A tryptophan on a helix marks this site on the enamine deaminase RidA from Actinomycetes, its large indole ring offering both a nonpolar face and a hydrogen-bond donor. The binder was a nanobody, numbered sequentially along its chain rather than by an antibody scheme. All structures and outcomes here were computed, so experiments might show different effects.

Target sequence: MTSTGERRFEVFGFDVPWEHAVGYSQGLRTGDLVKVSGQLSHDLDGNVLHAGNFPAQLEATLGNLDRVLSNFGAHRSDVVEVNVYIVDLRANFDAAVAGLKWYFDDHRPTNTTVGVTALAFPQQLVEVAATAILPTQP

Starting nanobody: EVQLVESGGGLVQTGGSLRLSCTASGSISDFPGMGWYRQVPGTQYELVAGIGFIGSTRYEDSVKGRFTISRDNAKNTLYLQMNSLKPEDTGMYYCAGQSFESGGKSWGQGTQVTVSS

Predicted structure:
Amino acid sequence: MTSTGERRFEVFGFDVPWEHAVGYSQGLRTGDLVKVSGQLSHDLDGNVLHAGNFPAQLEATLGNLDRVLSNFGAHRSDVVEVNVYIVDLRANFDAAVAGLKWYFDDHRPTNTTVGVTALAFPQQLVEVAATAILPTQP
Amino acid sequence: EVQLVESGGGLVQTGGSLRLSCTASGSISDFPGMGWYRQVPGTQYELVAGIGFIGSTRYEDSVKGRFTISRDNAKNTLYLQMNSLKPEDTGMYYCAGQSFESGGKSWGQGTQVTVSS
């Protein structure tokens, strides 16, 4: 079997329960491309944190994004695209903008931000997915 | 709207310590992020240390292990403890807070830090 000889993709997970139940990776790298699945405000045991508190959920979500990026040697400045999904976008838009500007500082990736009716967990207010490109070797 | 006022800068010898303070006219717990920026002569501003809404910290690589950011919400004050100072740490240090409204930053007027060899 050819798949036993060489891996096509490098993958990463937190080993939280839903990764196996749903069947996905938190992050995946192929060559210089890093894809990060939508992150949320969970701890390492898989508990969703900061119910009812959008700014806190966003910060915790972006902390998990950092963890996935760091596993692949990527930095937030290597992010080229961010996708943001927000429950009650009208109420949370200014907080989302503020938190993302704090996180990216002077780095400006492409951004799609949309409102959604629900996310995977009832208490979840925000989800952030990302694509990063690792620096090209000389 | 929110005013930020820095203090604690000064002249110090290599290896010395300083503690910078930044006092806000409003609640600092309402910022999604606050931090200390510095401008080294001939360079652009850089984030030296930051602290997020839930207390997540980050540091510029050259100051890790030497500088510590903290805040006291009861006093509306952000701190930067600067240890083992080097001449390259010389610069104007600014307190800044990321505003929830409009996504802009509030900036202080700065405090000078000068590290003599």

At the start, the binder's CDR2 lay against the target's Pro55, Ala56 and Glu59, while CDR3 reached Ala95, Lys101 and that tryptophan, Trp102. Each design was made from the running best and compared with it.

## Design 1: positions 35 and 53

For the variant with serine in place of Gly35 and tyrosine in place of Phe53, the interface was predicted to bind better. In CDR1, glycine had only grazed the target's Trp102, whereas serine hydrogen-bonded to it, as did the neighbouring Met34 backbone. In CDR2, tyrosine kept phenylalanine's packing on the target's Pro55 and Ala56 and its backbone bond to Glu59. The new bonds plausibly helped, though neither swap was tested alone. Both were carried forward.

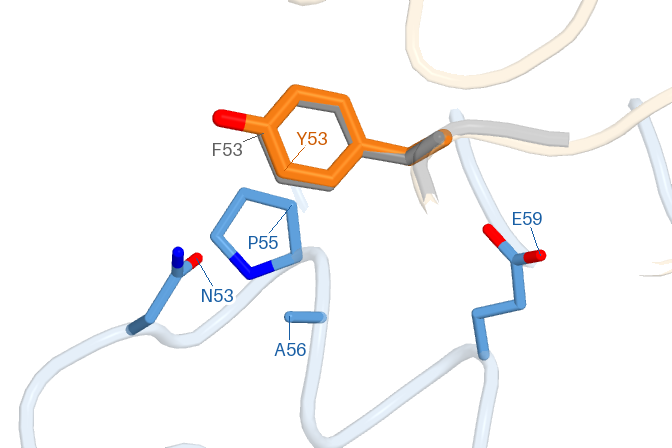
Tyrosine (orange) in place of Phe53 (gray), with the target's Asn53, Pro55, Ala56 and Glu59 in blue. In every panel, a dashed line is a polar contact in that particular model; the discussion ignores those that don't recur across predictions.

## Design 2: position 33

As a result of putting isoleucine in place of Gly33, predicted affinity fell sharply. This CDR1 glycine had lightly touched the target's Trp102, and the variant could not be placed with confidence. A branched side chain may not have fitted there.

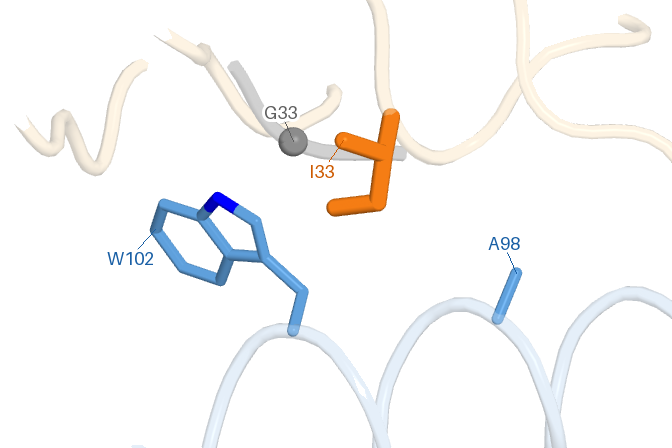
Isoleucine in place of Gly33, with the target's Ala98 and Trp102.

## Design 3: position 54

Once phenylalanine stood in place of Ile54, the modelled interaction was severely undermined. Isoleucine had nestled against the target's His50, Ala56, Glu59 and Ala60, with its backbone bonded to Glu59. No reliable pose emerged for the variant, suggesting that a flat ring did not suit this spot.

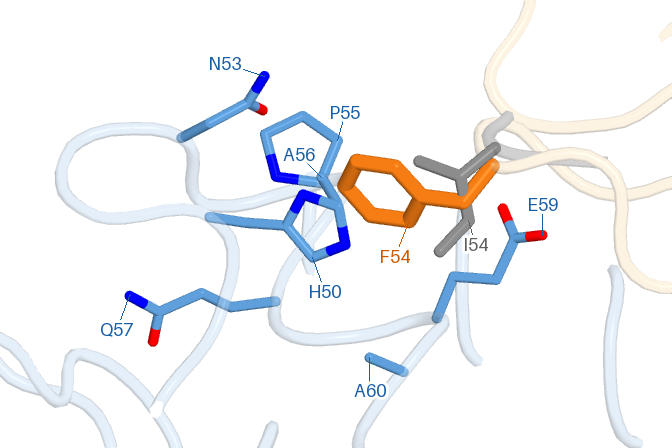
Phenylalanine in place of Ile54, laid onto the earlier pose, with the target's His50, Ala56, Glu59 and Ala60.

## Design 4: position 52

With tryptophan in place of Gly52, the interface was expected to bind far worse. This CDR2 glycine had sat just within reach of the target's Glu59 and Trp102. The variant's position was uncertain, probably because there was little room for an indole.

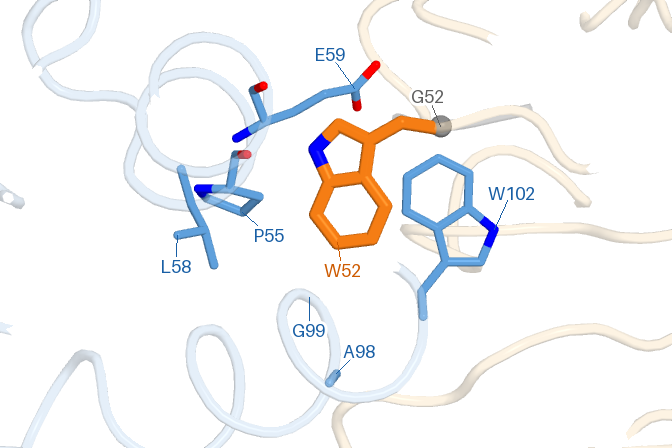
Tryptophan in place of Gly52, laid onto the earlier pose, with the target's Glu59, Gly99 and Trp102.

## Design 5: positions 51 and 98

After methionine went in place of Ile51 and glutamate in place of Gln98, predicted affinity roughly held. Methionine, like isoleucine, merely brushed the target's Trp102. In CDR3, glutamate still leaned on the target's Lys101 and Trp102 and gained a salt bridge to that lysine, but lost contact with the target's Ala98. The cost of stripping water from the charges may have offset their attraction. Neither swap was kept.

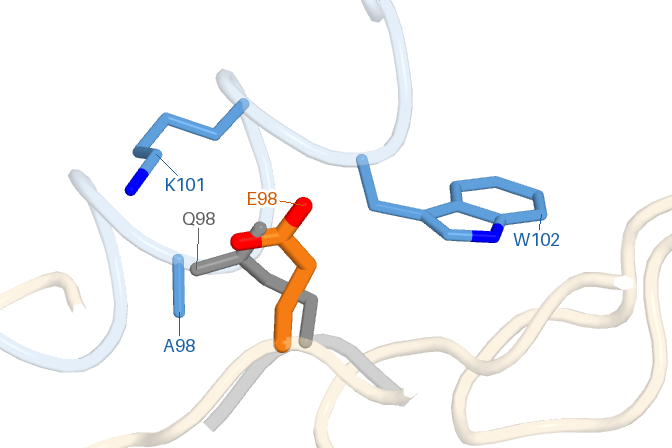
Glutamate in place of Gln98, with the target's Ala98, Lys101 and Trp102.

## Design 6: positions 34, 53, 56 and 103

Once the binder had leucine in place of Met34, glycine in place of Tyr53, arginine in place of Ser56 and asparagine in place of Gly103, the computed interaction was greatly weakened. No trustworthy pose was found. The swaps removed the ring that had covered the target's Pro55 and Ala56 and the serine hydroxyl that had bonded to Glu59. Either loss could have mattered, but so could the other swaps.

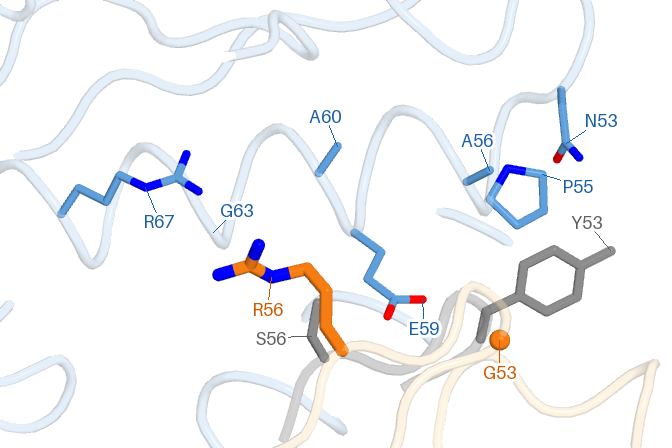
Arginine in place of Ser56 and glycine in place of Tyr53, with the target's Pro55, Ala56 and Glu59.

## Design 7: position 54

For the variant with leucine in place of Ile54, predicted binding was far worse. It did not settle convincingly on the target, although leucine matches isoleucine in size and nonpolar character. Taken with the phenylalanine result, this suggested that the patch by the target's His50 and Ala60 favored isoleucine's particular shape, branched close to the backbone.

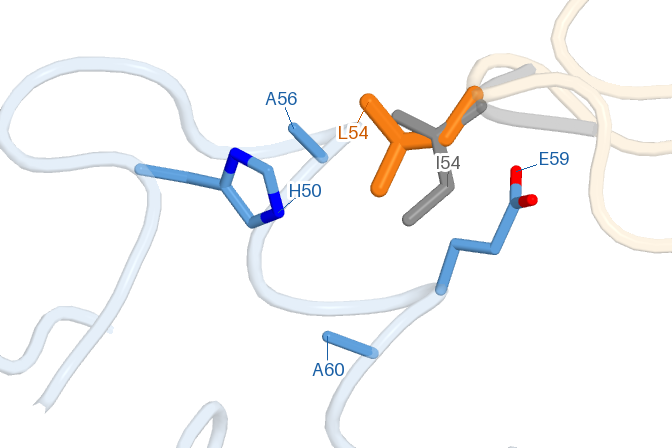
Leucine in place of Ile54, with the target's His50, Ala56, Glu59 and Ala60.

## Design 8: position 53

As a result of tryptophan in place of Tyr53, modelled affinity decreased. The larger ring still rested on the target's Pro55 and Ala56, and the backbone still bonded to Glu59, so the contacts did not explain the decline. Tyrosine stayed.

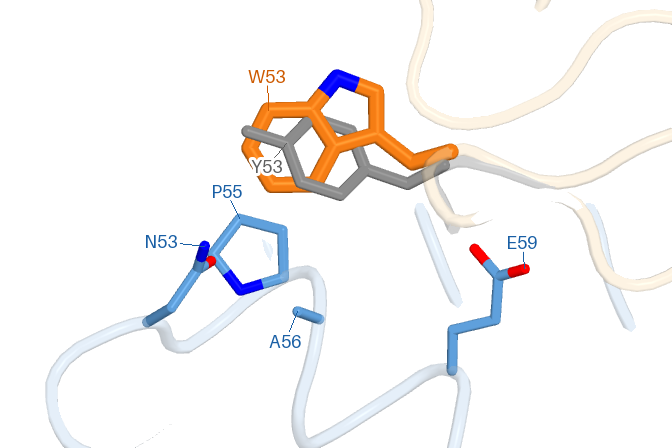
Tryptophan in place of Tyr53, with the target's Pro55, Ala56 and Glu59.

## Design 9: positions 50 and 56

Once phenylalanine was in place of Gly50 and arginine in place of Ser56, the predicted interaction was badly undermined, and no dependable pose remained. The swaps added bulk where a CDR2 glycine had skimmed the target's Trp102 and removed the serine bonded to Glu59. Arginine can pair with glutamate, but may have been too long here. Its effect could not be separated from phenylalanine's.

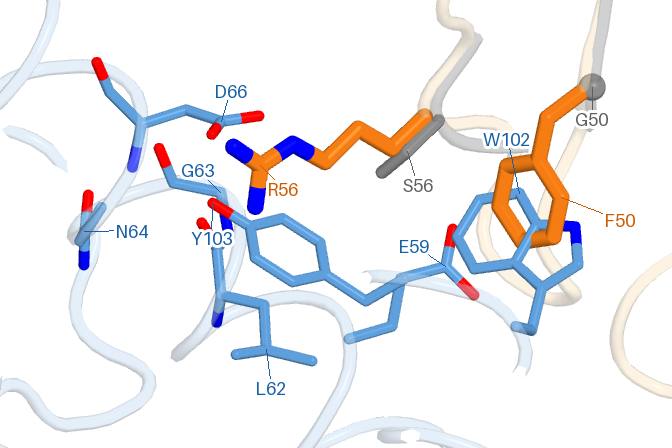
Arginine in place of Ser56 and phenylalanine in place of Gly50, laid onto the earlier pose, with the target's Glu59, Trp102 and Tyr103.

## Design 10: position 32

For the variant with alanine in place of Pro32, the interface was predicted to bind far better. Both residues packed on the target's Ala98, so no new contact accounted for the gain. Alanine is smaller and leaves the backbone freer, which perhaps let CDR1 sit more comfortably against the helix. The swap joined the running best.

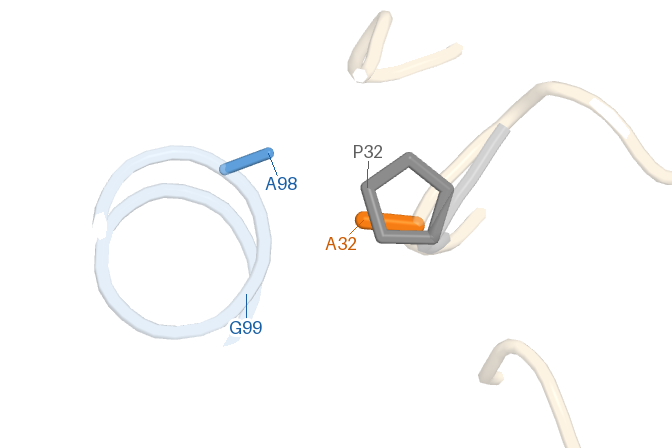
Alanine in place of Pro32, with the target's Ala98 and Gly99.

## Design 11: positions 58, 98, 100 and 103

As a result of lysine in place of Arg58, valine in place of Gln98, leucine in place of Phe100 and alanine in place of Gly103, computed affinity increased. In CDR2, lysine kept a hydrogen bond to the backbone of the target's Trp102 and packed on that residue, while losing the bond to Tyr103. It no longer pressed on the target's Arg76, though the like charges remained close.

In CDR3, valine retained glutamine's contacts with the target's Ala98, Lys101 and Trp102, and leucine stayed on Pro55 and Ala95 but left Ala98. Alanine added packing on the target's Val97 and Ala98, keeping the backbone bond to Lys101. Compact nonpolar groups may have suited this surface, but no single swap could be credited. All were carried forward.

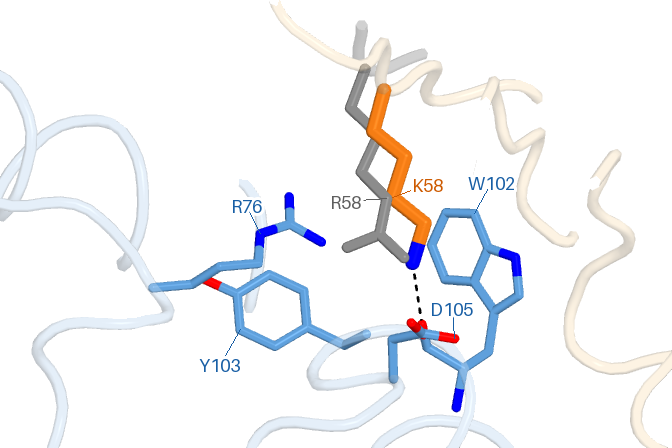
Lysine in place of Arg58, with the target's Arg76, Trp102, Tyr103 and Asp105.

## Design 12: positions 34 and 98

Once lysine was put in place of Met34 and threonine in place of Val98, the modelled interaction was weakened. Lysine preserved the backbone bond to the target's Trp102. Threonine, shaped like valine but more polar, touched the target's Ala98 and lost Lys101 and Trp102. That lost packing was a plausible cause, although the new charge at position 34 may also have contributed. Both swaps were dropped.

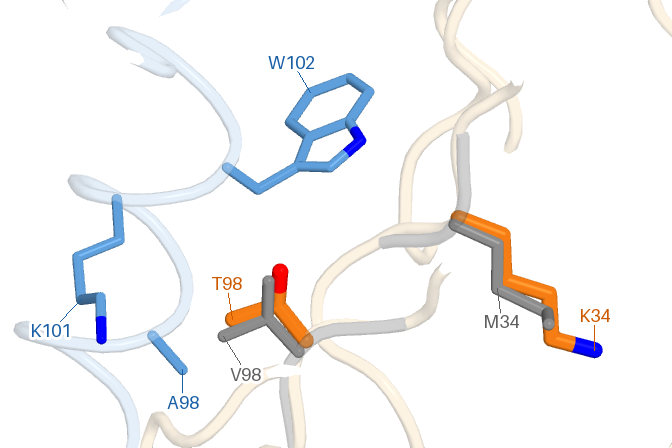
Threonine in place of Val98 and lysine in place of Met34, with the target's Ala98, Lys101 and Trp102.

## Design 13: position 32

With leucine in place of Ala32, the interface was expected to bind much worse. Leucine reached beyond the target's Ala98 to Pro55 and Ala95, but the binder's Val98 lost contact with Lys101. The extra bulk may have crowded CDR3, whose Leu100 already used that patch. Alanine was retained.

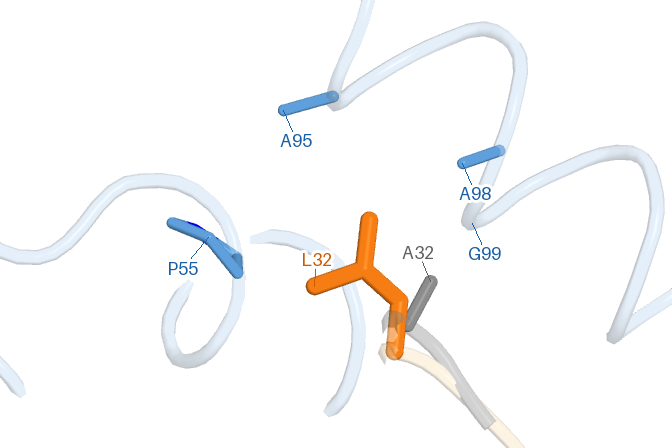
Leucine in place of Ala32, with the target's Pro55, Ala95 and Ala98.

## Design 14: position 52

As a result of tyrosine in place of Gly52, predicted affinity dropped steeply. The ring packed on the target's Glu59, Gly99 and Trp102, but the binder's Ser35 and Val98 lost their hold on Trp102, and its Ile54 left Ala60. Like tryptophan earlier, tyrosine seemed too large, wedging the surfaces apart.

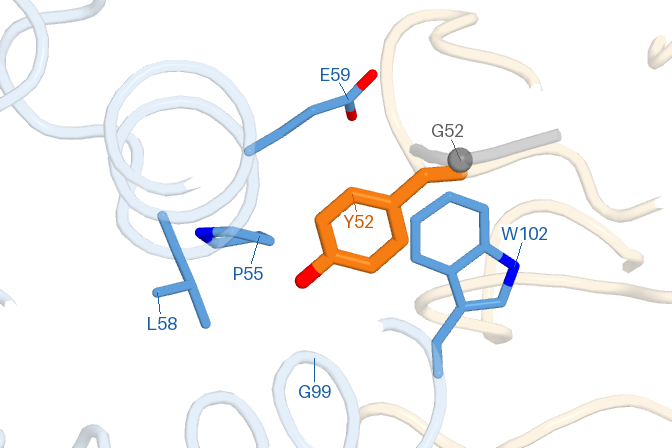
Tyrosine in place of Gly52, with the target's Glu59, Gly99 and Trp102.

## Design 15: position 50

Once arginine stood in place of Gly50, the computed interaction was strongly undermined. Arginine packed on the target's Trp102 and bonded to its backbone, but brought positive charge near Arg76. The binder's Met34 and Ser35 lost their bonds to Trp102, and its framework Tyr37 stopped packing on Asp105. Bulk, which the earlier phenylalanine shared, probably contributed, perhaps along with repulsion.

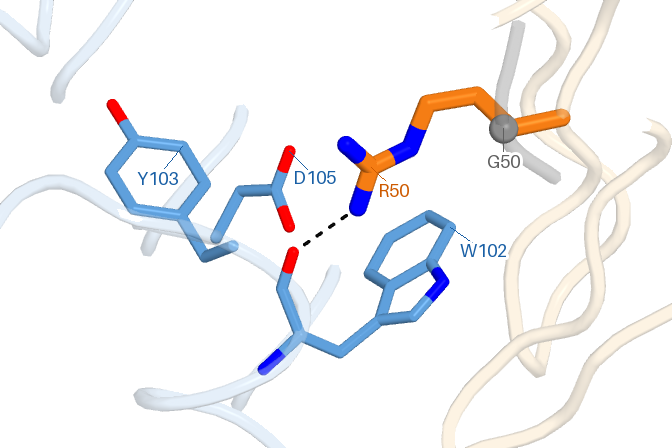
Arginine in place of Gly50, with the target's Trp102, Tyr103 and Asp105.

## What the predictions favor

Design 11 was the best overall, with a confidently modelled interface and far better predicted binding than the start. It carried Ala32, Ser35, Tyr53, Lys58, Val98, Leu100 and Ala103.

Final nanobody: EVQLVESGGGLVQTGGSLRLSCTASGSISDFAGMSWYRQVPGTQYELVAGIGYIGSTKYEDSVKGRFTISRDNAKNTLYLQMNSLKPEDTGMYYCAGVSLESAGKSWGQGTQVTVSS

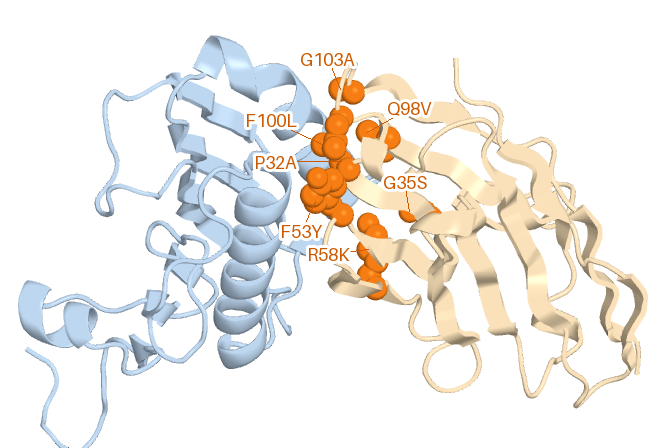
The final complex, with the target pale blue, the binder pale orange and side chains that differ from the start as orange spheres.

The predictions favored a close fit around the target's Trp102, with hydrogen bonds from the binder's Ser35, Lys58 and Met34 backbone, and packing from Val98. Along the helix bearing the target's Glu59, they favored an aromatic ring no larger than tyrosine at binder position 53, isoleucine at 54 and a small hydrogen-bonding serine at 56. Alanine suited position 32, and the best design covered the nearby nonpolar surface with Leu100 and Ala103, while Tyr37 and Lys105 engaged the target's Asp105.

The changes to avoid were large side chains at the binder's glycines 33, 50 and 52, added bulk at 32, reshaping of Ile54 and probably more positive charge near the target's Arg76. In these models, new contacts did not pay when they displaced existing ones.